# Mutating a minibinder against a four helix bundle protein

The target is a four helix bundle protein from the PVC group.

Target sequence: MTSPHFHHEKLTAYQRAIEFVAWVEGVNQEITGRSAAKEQLDRASTSILLNLAEGNGKRSAADRRRFFDIARGSAVECAACLDVFVAKNLITRERAREGKAILHEAVAMISGLISHFSTKIGEDAEGYGLAEFGDKETREGDKKQDSIRP

Starting binder sequence: MKSLHIYIREKDGSMTLVKVRNGKAALLITLDKDGNFTVKEMTKEEVEEVIKEVEENKSSYTKYIIIVE

Predicted structure:
Amino acid sequence: MTSPHFHHEKLTAYQRAIEFVAWVEGVNQEITGRSAAKEQLDRASTSILLNLAEGNGKRSAADRRRFFDIARGSAVECAACLDVFVAKNLITRERAREGKAILHEAVAMISGLISHFSTKIGEDAEGYGLAEFGDKETREGDKKQDSIRP
Amino acid sequence: MKSLHIYIREKDGSMTLVKVRNGKAALLITLDKDGNFTVKEMTKEEVEEVIKEVEENKSSYTKYIIIVE
Repeated sequence: MTSPHFHHEKLTAYQRAIEFVAWVEGVNQEITGRSAAKEQLDRASTSILLNLAEGNGKRSAADRRRFFDIARGSAVECAACLDVFVAKNLITRERAREGKAILHEAVAMISGLISHFSTKIGEDAEGYGLAEFGDKETREGDKKQDSIRP
Repeated sequence: MKSLHIYIREKDGSMTLVKVRNGKAALLITLDKDGNFTVKEMTKEEVEEVIKEVEENKSSYTKYIIIVE
């Protein structure tokens, strides 16, 4: 039972994310040579798509939101990567603005998805508070409390 | 080592993206006209078949990018 507004936001988020990754491929092709900067942008941009797909496949609202949060974080990382490209004179400020315009739309739509599932978490009775640490992710996480449960 | 990045946009708004990852596996990302969004891994053999099909049919796409290294 999905509202038309949610469906539109989801579709637009996917479209903009795909467009952005395609834009990145074009930019990285134009830049000669290898570099850590190109690899980081490639990885961060791909992460947007992978995490949108993960969030789309989950049933619980909490899990969906968690993956959409990660996708949004990856999009913010991509914007930072473009700033690094400009600082290194790999692309112009104007070219970076092209990519950021696509990212801005993607982030707006993903933020709508996050809000949607933040509201539903209370209704669906899924687990809360497991986004940064979770039984399903194992024991060592980065910020996990030290207590361990069998 | 072979790298491949293919982006296709069709007239009905559907989109396909193929990305070779680390030269070992590729991701096939599709968004169809009905909004179905899927991501799957492809073998190297499947990637080679996609390259061939795209090159044979690229005149039918409204927008595409093909990068092979």

Every structure and every effect on binding described here comes from computational prediction, and none has been measured.

## 1. What does L17->Y do on the binder's second strand?

Predicted binding is much weaker than for the starting design. The binder's leucine rests against target V21, a small hydrophobic side chain on a helix. With tyrosine, the prediction cannot place the binder reliably, so there are no new contacts to interpret. A large ring tipped with a hydroxyl may simply fit this spot poorly.

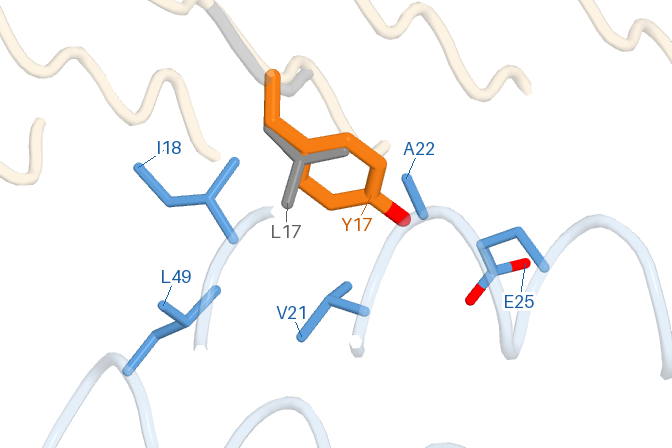
The binder's L17->Y mutation, with the old side chain in gray, the new one in orange, and target I18, V21, A22, E25 and L49 in blue. Here and below, any dashes link polar atoms that lie close in one sampled model; the discussion ignores those that don't recur across predictions.

## 2. How does H5->L fare on the first strand?

The predicted effect is positive, and this mutant becomes the best design so far. Histidine lies against target E25 and forms a hydrogen bond with it. Leucine gives up that bond, stays against E25 and also reaches target A22.

Nearby, binder L17 gains contact with target I18, binder K19 shifts its packing from target T46 to E25, and binder I67 loses E25. Covering the small, nonpolar alanine is plausibly worth more than a hydrogen bond that water could also supply.

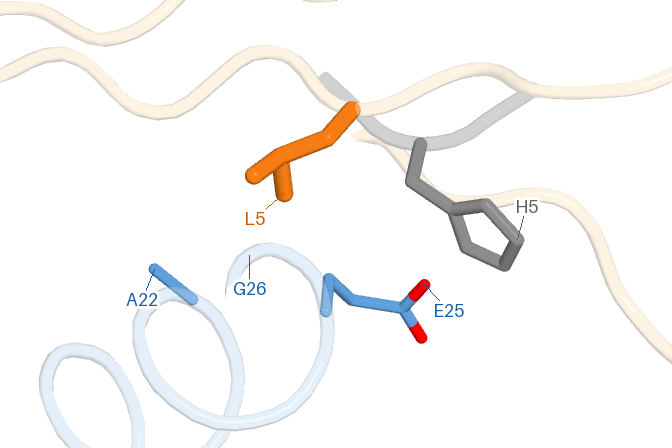
The binder's H5->L mutation beside target A22, E25 and G26.

## 3. What happens with M15->F?

This mutant comes out far behind in the prediction. The binder's methionine, on the second strand, stretches across target Q15, I18 and E19. The phenylalanine version yields no trustworthy arrangement of the complex, so any explanation is tentative. Methionine can bend to follow a helix surface, which a rigid ring may be unable to do.

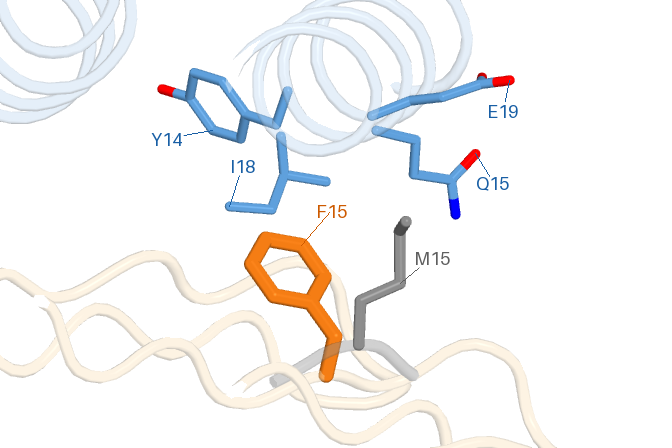
The binder's M15->F mutation with target Y14, Q15, I18 and E19.

## 4. What is the effect of F37->L on the fourth strand?

The mutation is computed to be favorable and is carried forward with H5->L. Although binder F37 has a broad footprint in the starting design, its only steady partner in the H5->L design is target Y14. Leucine keeps Y14 and recovers target L52 and A53. The smaller side chain probably settles among these hydrophobic residues more easily than a flat ring does.

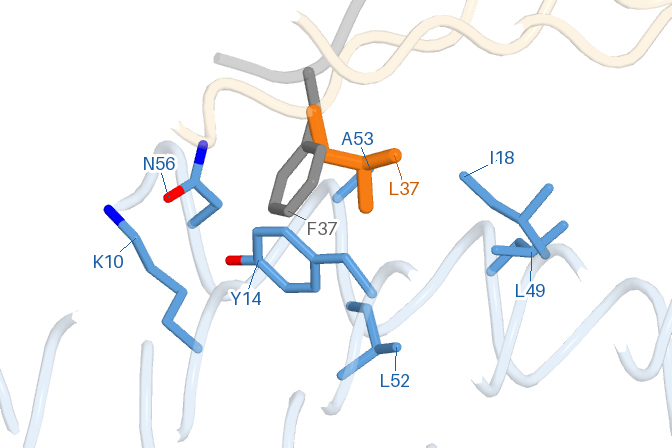
The binder's F37->L mutation among target residues including Y14, L49, L52, A53 and N56.

## 5. How does the design respond to G35->Y?

The predicted effect is strongly negative. The binder's glycine, on the fourth strand, only grazes target K10, L11 and Y14. Tyrosine makes fuller contact with target H7 and L11, but binder L31 loses its own contact with L11. The ring may displace existing packing, or the strand may need a backbone shape that glycine adopts most easily.

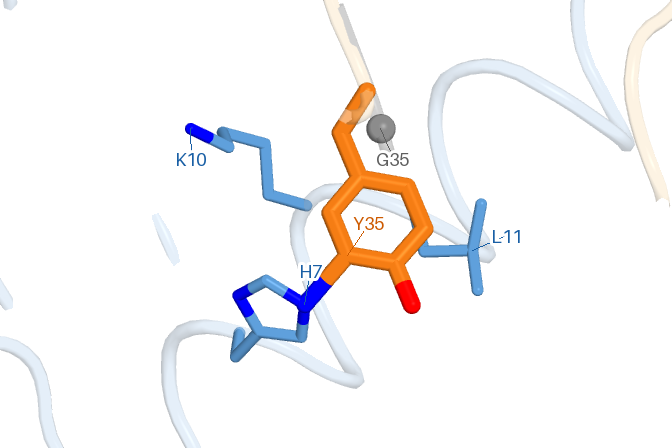
The binder's G35->Y mutation near target H7, K10 and L11.

## 6. What follows from K19->M on the second strand?

It is predicted to be very harmful. The binder's lysine lies along target V21 and E25, forms salt bridges with E25 and D42, and donates a hydrogen bond to T46. Methionine has a similar reach but no charge, and it retains only V21. The likely problem is that it gives up the polar interactions and the packing against E25 while adding nothing in return.

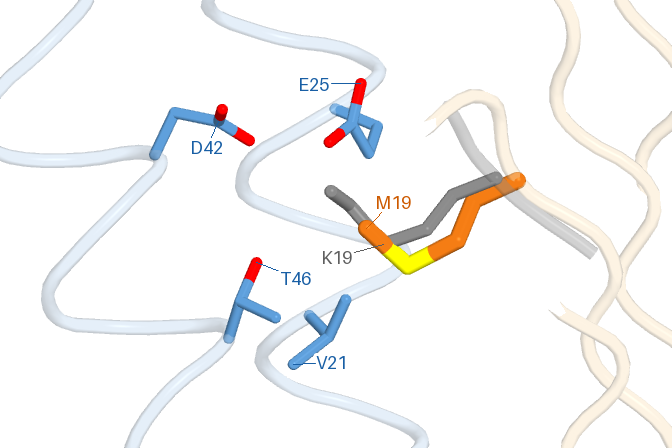
The binder's K19->M mutation with target V21, E25, D42 and T46.

## 7. Where does L17->F leave the design?

Predicted binding is far weaker. In the best design so far, binder L17 touches target I18, V21 and A22. Phenylalanine keeps V21 and A22 and trades I18 for target L49. Meanwhile, binder L5 loses target A22, and binder K19 loses target V21. Together with the tyrosine mutant, this suggests that the ring itself crowds its neighbors, with or without a hydroxyl.

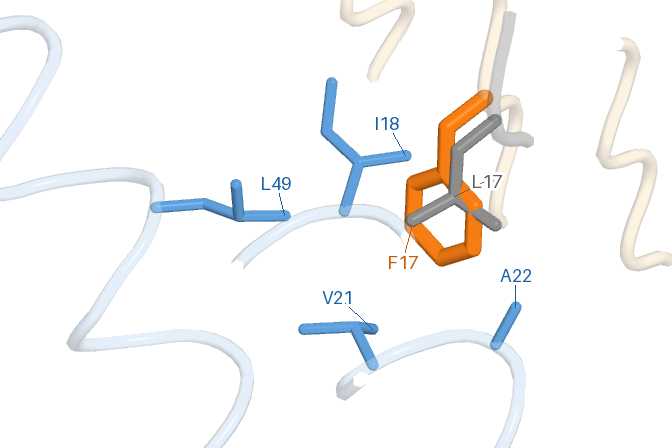
The binder's L17->F mutation facing target I18, V21, A22 and L49.

## 8. What about G35->W?

This mutation is computed to be highly unfavorable. Like tyrosine, tryptophan leans on target H7 and L11, in an area that glycine hardly reaches. This time binder L31 keeps target L11, while binder K19 loses its packing against target E25.

Displacement of L31 therefore cannot explain both mutants. A shared cause is more likely to be excess bulk or the loss of glycine's backbone freedom.

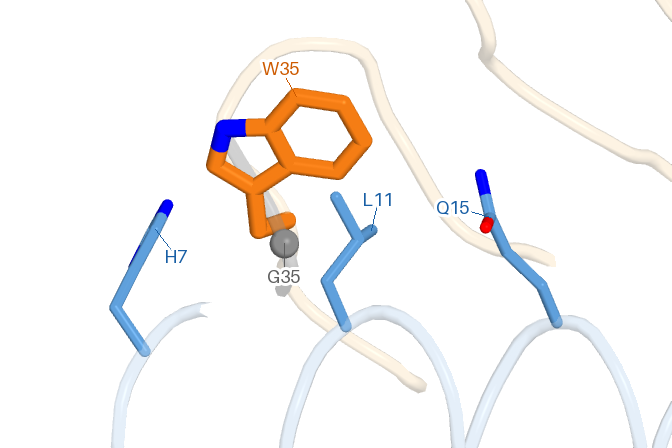
The binder's G35->W mutation near target H7, L11 and Q15.

## 9. How does L17->I compare?

The mutant comes out behind in the prediction, though by less than the aromatic replacements. Isoleucine keeps leucine's contacts with target I18 and V21 but misses A22. Packing is also lost between binder K19 and target E25, and between binder I29 and target I18. The two side chains are the same size, but isoleucine branches closer to the backbone, so shape appears to matter here as well as bulk.

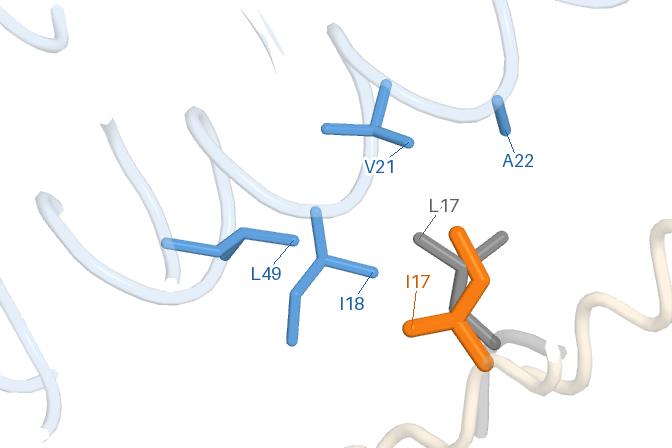
The binder's L17->I mutation facing target I18, V21, A22 and L49.

## 10. What does the charge reversal R9->D do?

Its predicted effect is negative. The binder's arginine, on the first strand, forms a salt bridge with target E19 while sitting near the positively charged target R16. Aspartate makes no lasting contact with the target. Elsewhere, binder I67 gains target E25, but binder L17 loses target A22 and binder K19 no longer lies along target V21 and E25.

Aspartate might seem a natural partner for R16, but it is probably too short to pair with it and may be repelled by E19.

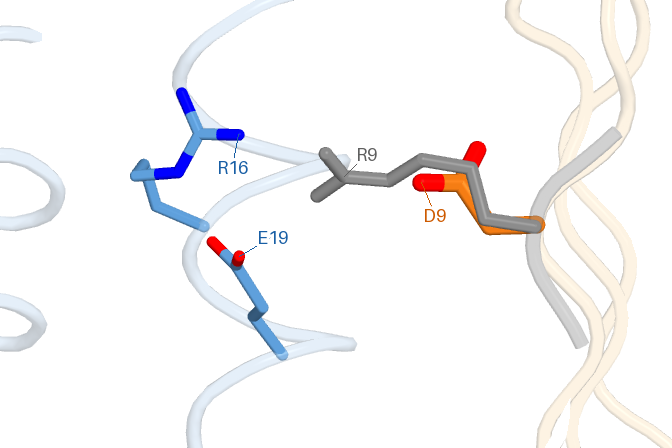
The binder's R9->D mutation with target R16 and E19.

## 11. What comes of Y7->N on the first strand?

Predicted binding becomes much weaker. The binder's tyrosine covers target I18 and A22, whereas asparagine reaches only A22. A short polar amide presumably leaves part of the hydrophobic I18 uncovered. Unlike the rings tried at binder positions 15, 17 and 35, this one seems to suit its place.

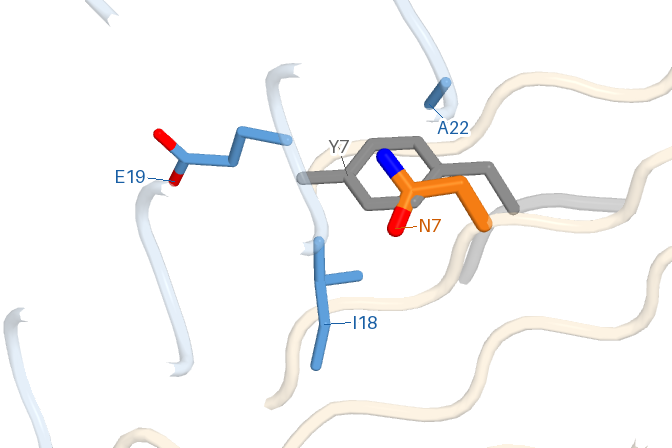
The binder's Y7->N mutation beside target I18, E19 and A22.

## 12. How does L37->I turn out?

It is computed to be strongly unfavorable, so leucine stays. Binder L37 spans target Y14, L52 and A53, while isoleucine holds only Y14, as phenylalanine did just before it was replaced. Binder L17, K19 and I29 also lose their packing against target A22, E25 and I18, respectively. The comparison suggests that reaching L52 and A53 matters, and that hydrophobicity alone does not achieve it.

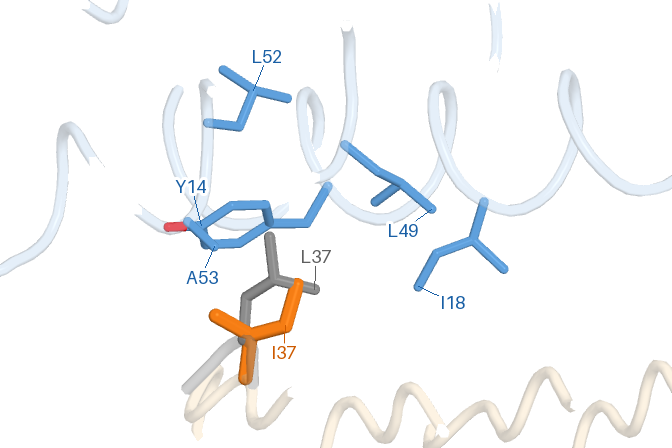
The binder's L37->I mutation among target Y14, I18, L49, L52 and A53.

## 13. What is the result of K19->F?

The mutation is predicted to be harmless but brings no clear gain, and lysine is retained. Phenylalanine cannot form lysine's salt bridges to target E25 and D42 or its hydrogen bond to target T46, yet it still rests on V21 and E25. Binder L5 loses contact with target A22.

A positive charge thus appears dispensable at this position. The broad ring may compensate by covering both V21 and E25, which methionine does not manage.

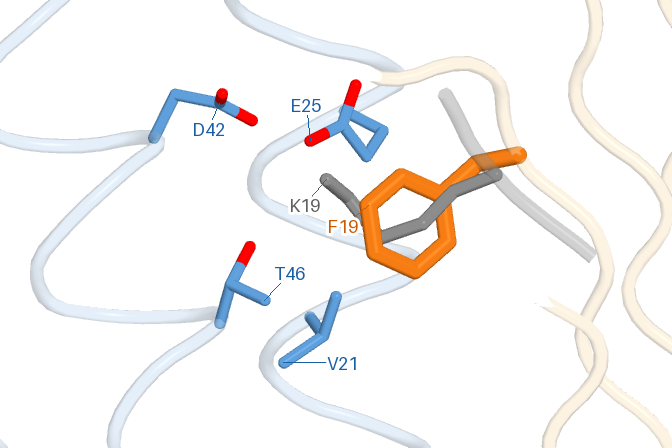
The binder's K19->F mutation with target V21, E25, D42 and T46.

## 14. What does L4->A bring to the first strand?

This mutant comes out ahead in the prediction and becomes the best design so far. The binder's leucine only brushes target E25 and Q29, and alanine just skims E25.

The larger changes lie elsewhere. Binder L5 gains target V21, binder I67 regains target E25, and the backbone of binder L37 forms a hydrogen bond with target N56. In exchange, binder L17 loses target A22, and binder K19 loses its packing against target V21 and E25. Trimming a marginal side chain may let the sheet settle differently on the helices, which would make the benefit indirect.

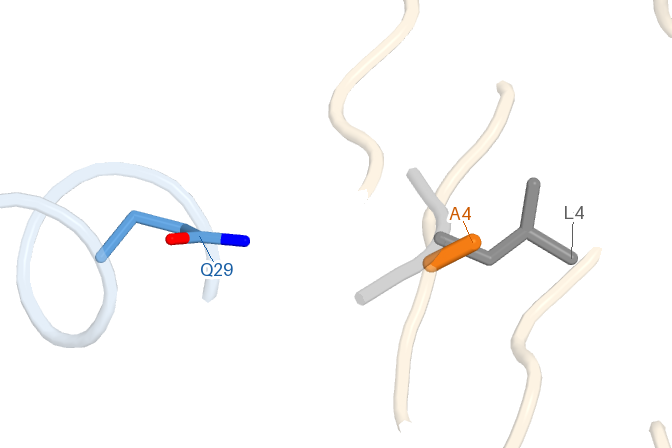
The binder's L4->A mutation near target Q29.

## 15. How does K40->R fare on the fourth strand?

The predicted effect is large and negative. Neither lysine nor arginine at this binder position touches the target consistently. The backbone of binder G13 gains a hydrogen bond to target Q15, while binder L5 loses target V21 and binder I67 loses target E25. Those lost contacts had arrived with L4->A, but the contacts do not explain why so conservative a swap has this effect.

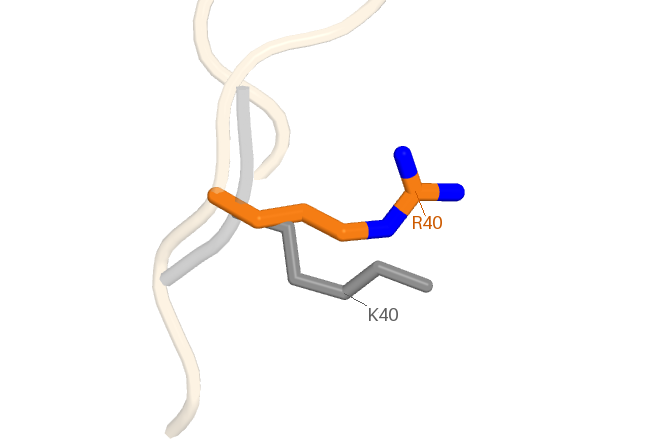
The binder's K40->R mutation, with no target residue close enough to be drawn.

## 16. What happens with I67->T on the fifth strand?

It is predicted to be very harmful and is not kept. The binder's isoleucine lies against target E25 and Q29. Threonine makes only glancing contact with Q29, and binder L5 loses target V21. Glutamate and glutamine have nonpolar stems beneath their polar tips, and isoleucine probably covers these better than the smaller, more polar threonine.

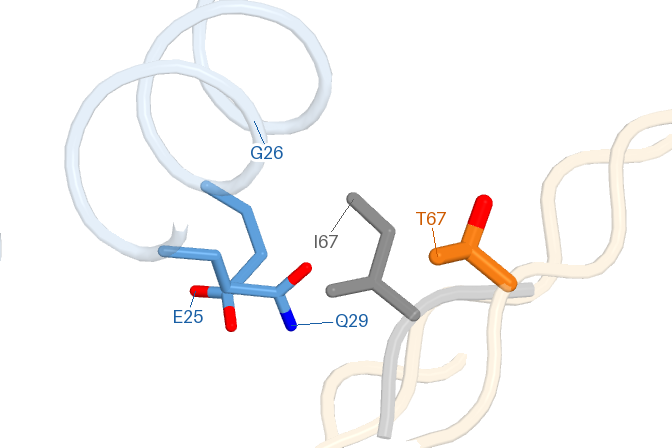
The binder's I67->T mutation beside target E25, G26 and Q29.

## Which design is best overall?

The best design carries L4->A/H5->L/F37->L. Its predicted binding is much stronger than that of the starting design, and its interface is modelled with confidence.

Final binder sequence: MKSALIYIREKDGSMTLVKVRNGKAALLITLDKDGNLTVKEMTKEEVEEVIKEVEENKSSYTKYIIIVE

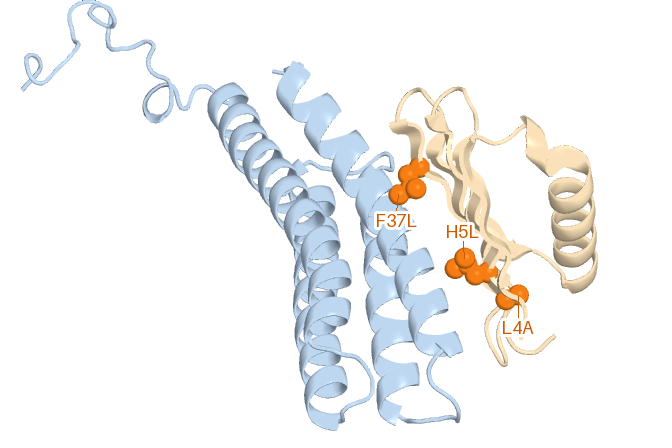
The whole final complex, with the target in pale blue, the binder in pale orange, and the side chains that differ from the start as orange spheres.

## What does this target want from a binder?

The predictions favor a sheet that lays closely fitted, mostly hydrophobic side chains across the target's helices. Around target I18, V21 and A22, they favor leucine at binder positions 5 and 17, tyrosine at 7 and a flexible methionine at 15. Against target Y14, L52 and A53, leucine is the best of the residues tried at binder position 37. Binder I29, L31 and V39 extend this surface over target residues including L11, I18, L49 and L50, although no mutant tests them.

At the polar margins, the predictions favor binder I67 against target E25 and Q29. Binder position 19 can hold either a lysine that pairs with target E25 and D42 or a phenylalanine that covers V21 and E25. Arginine is preferred to aspartate at binder position 9, though its salt bridge is not among the final design's steady contacts. Small residues do best among those tried at binder positions 4 and 35, where the target is only grazed.

On the binder, the predictions argue against aromatic rings at 15, 17 and 35, isoleucine in place of leucine at 17 and 37, methionine at 19, and small polar residues at 7 and 67. They also disfavor arginine at 40, so even a conservative mutation away from the contact surface should not be assumed harmless.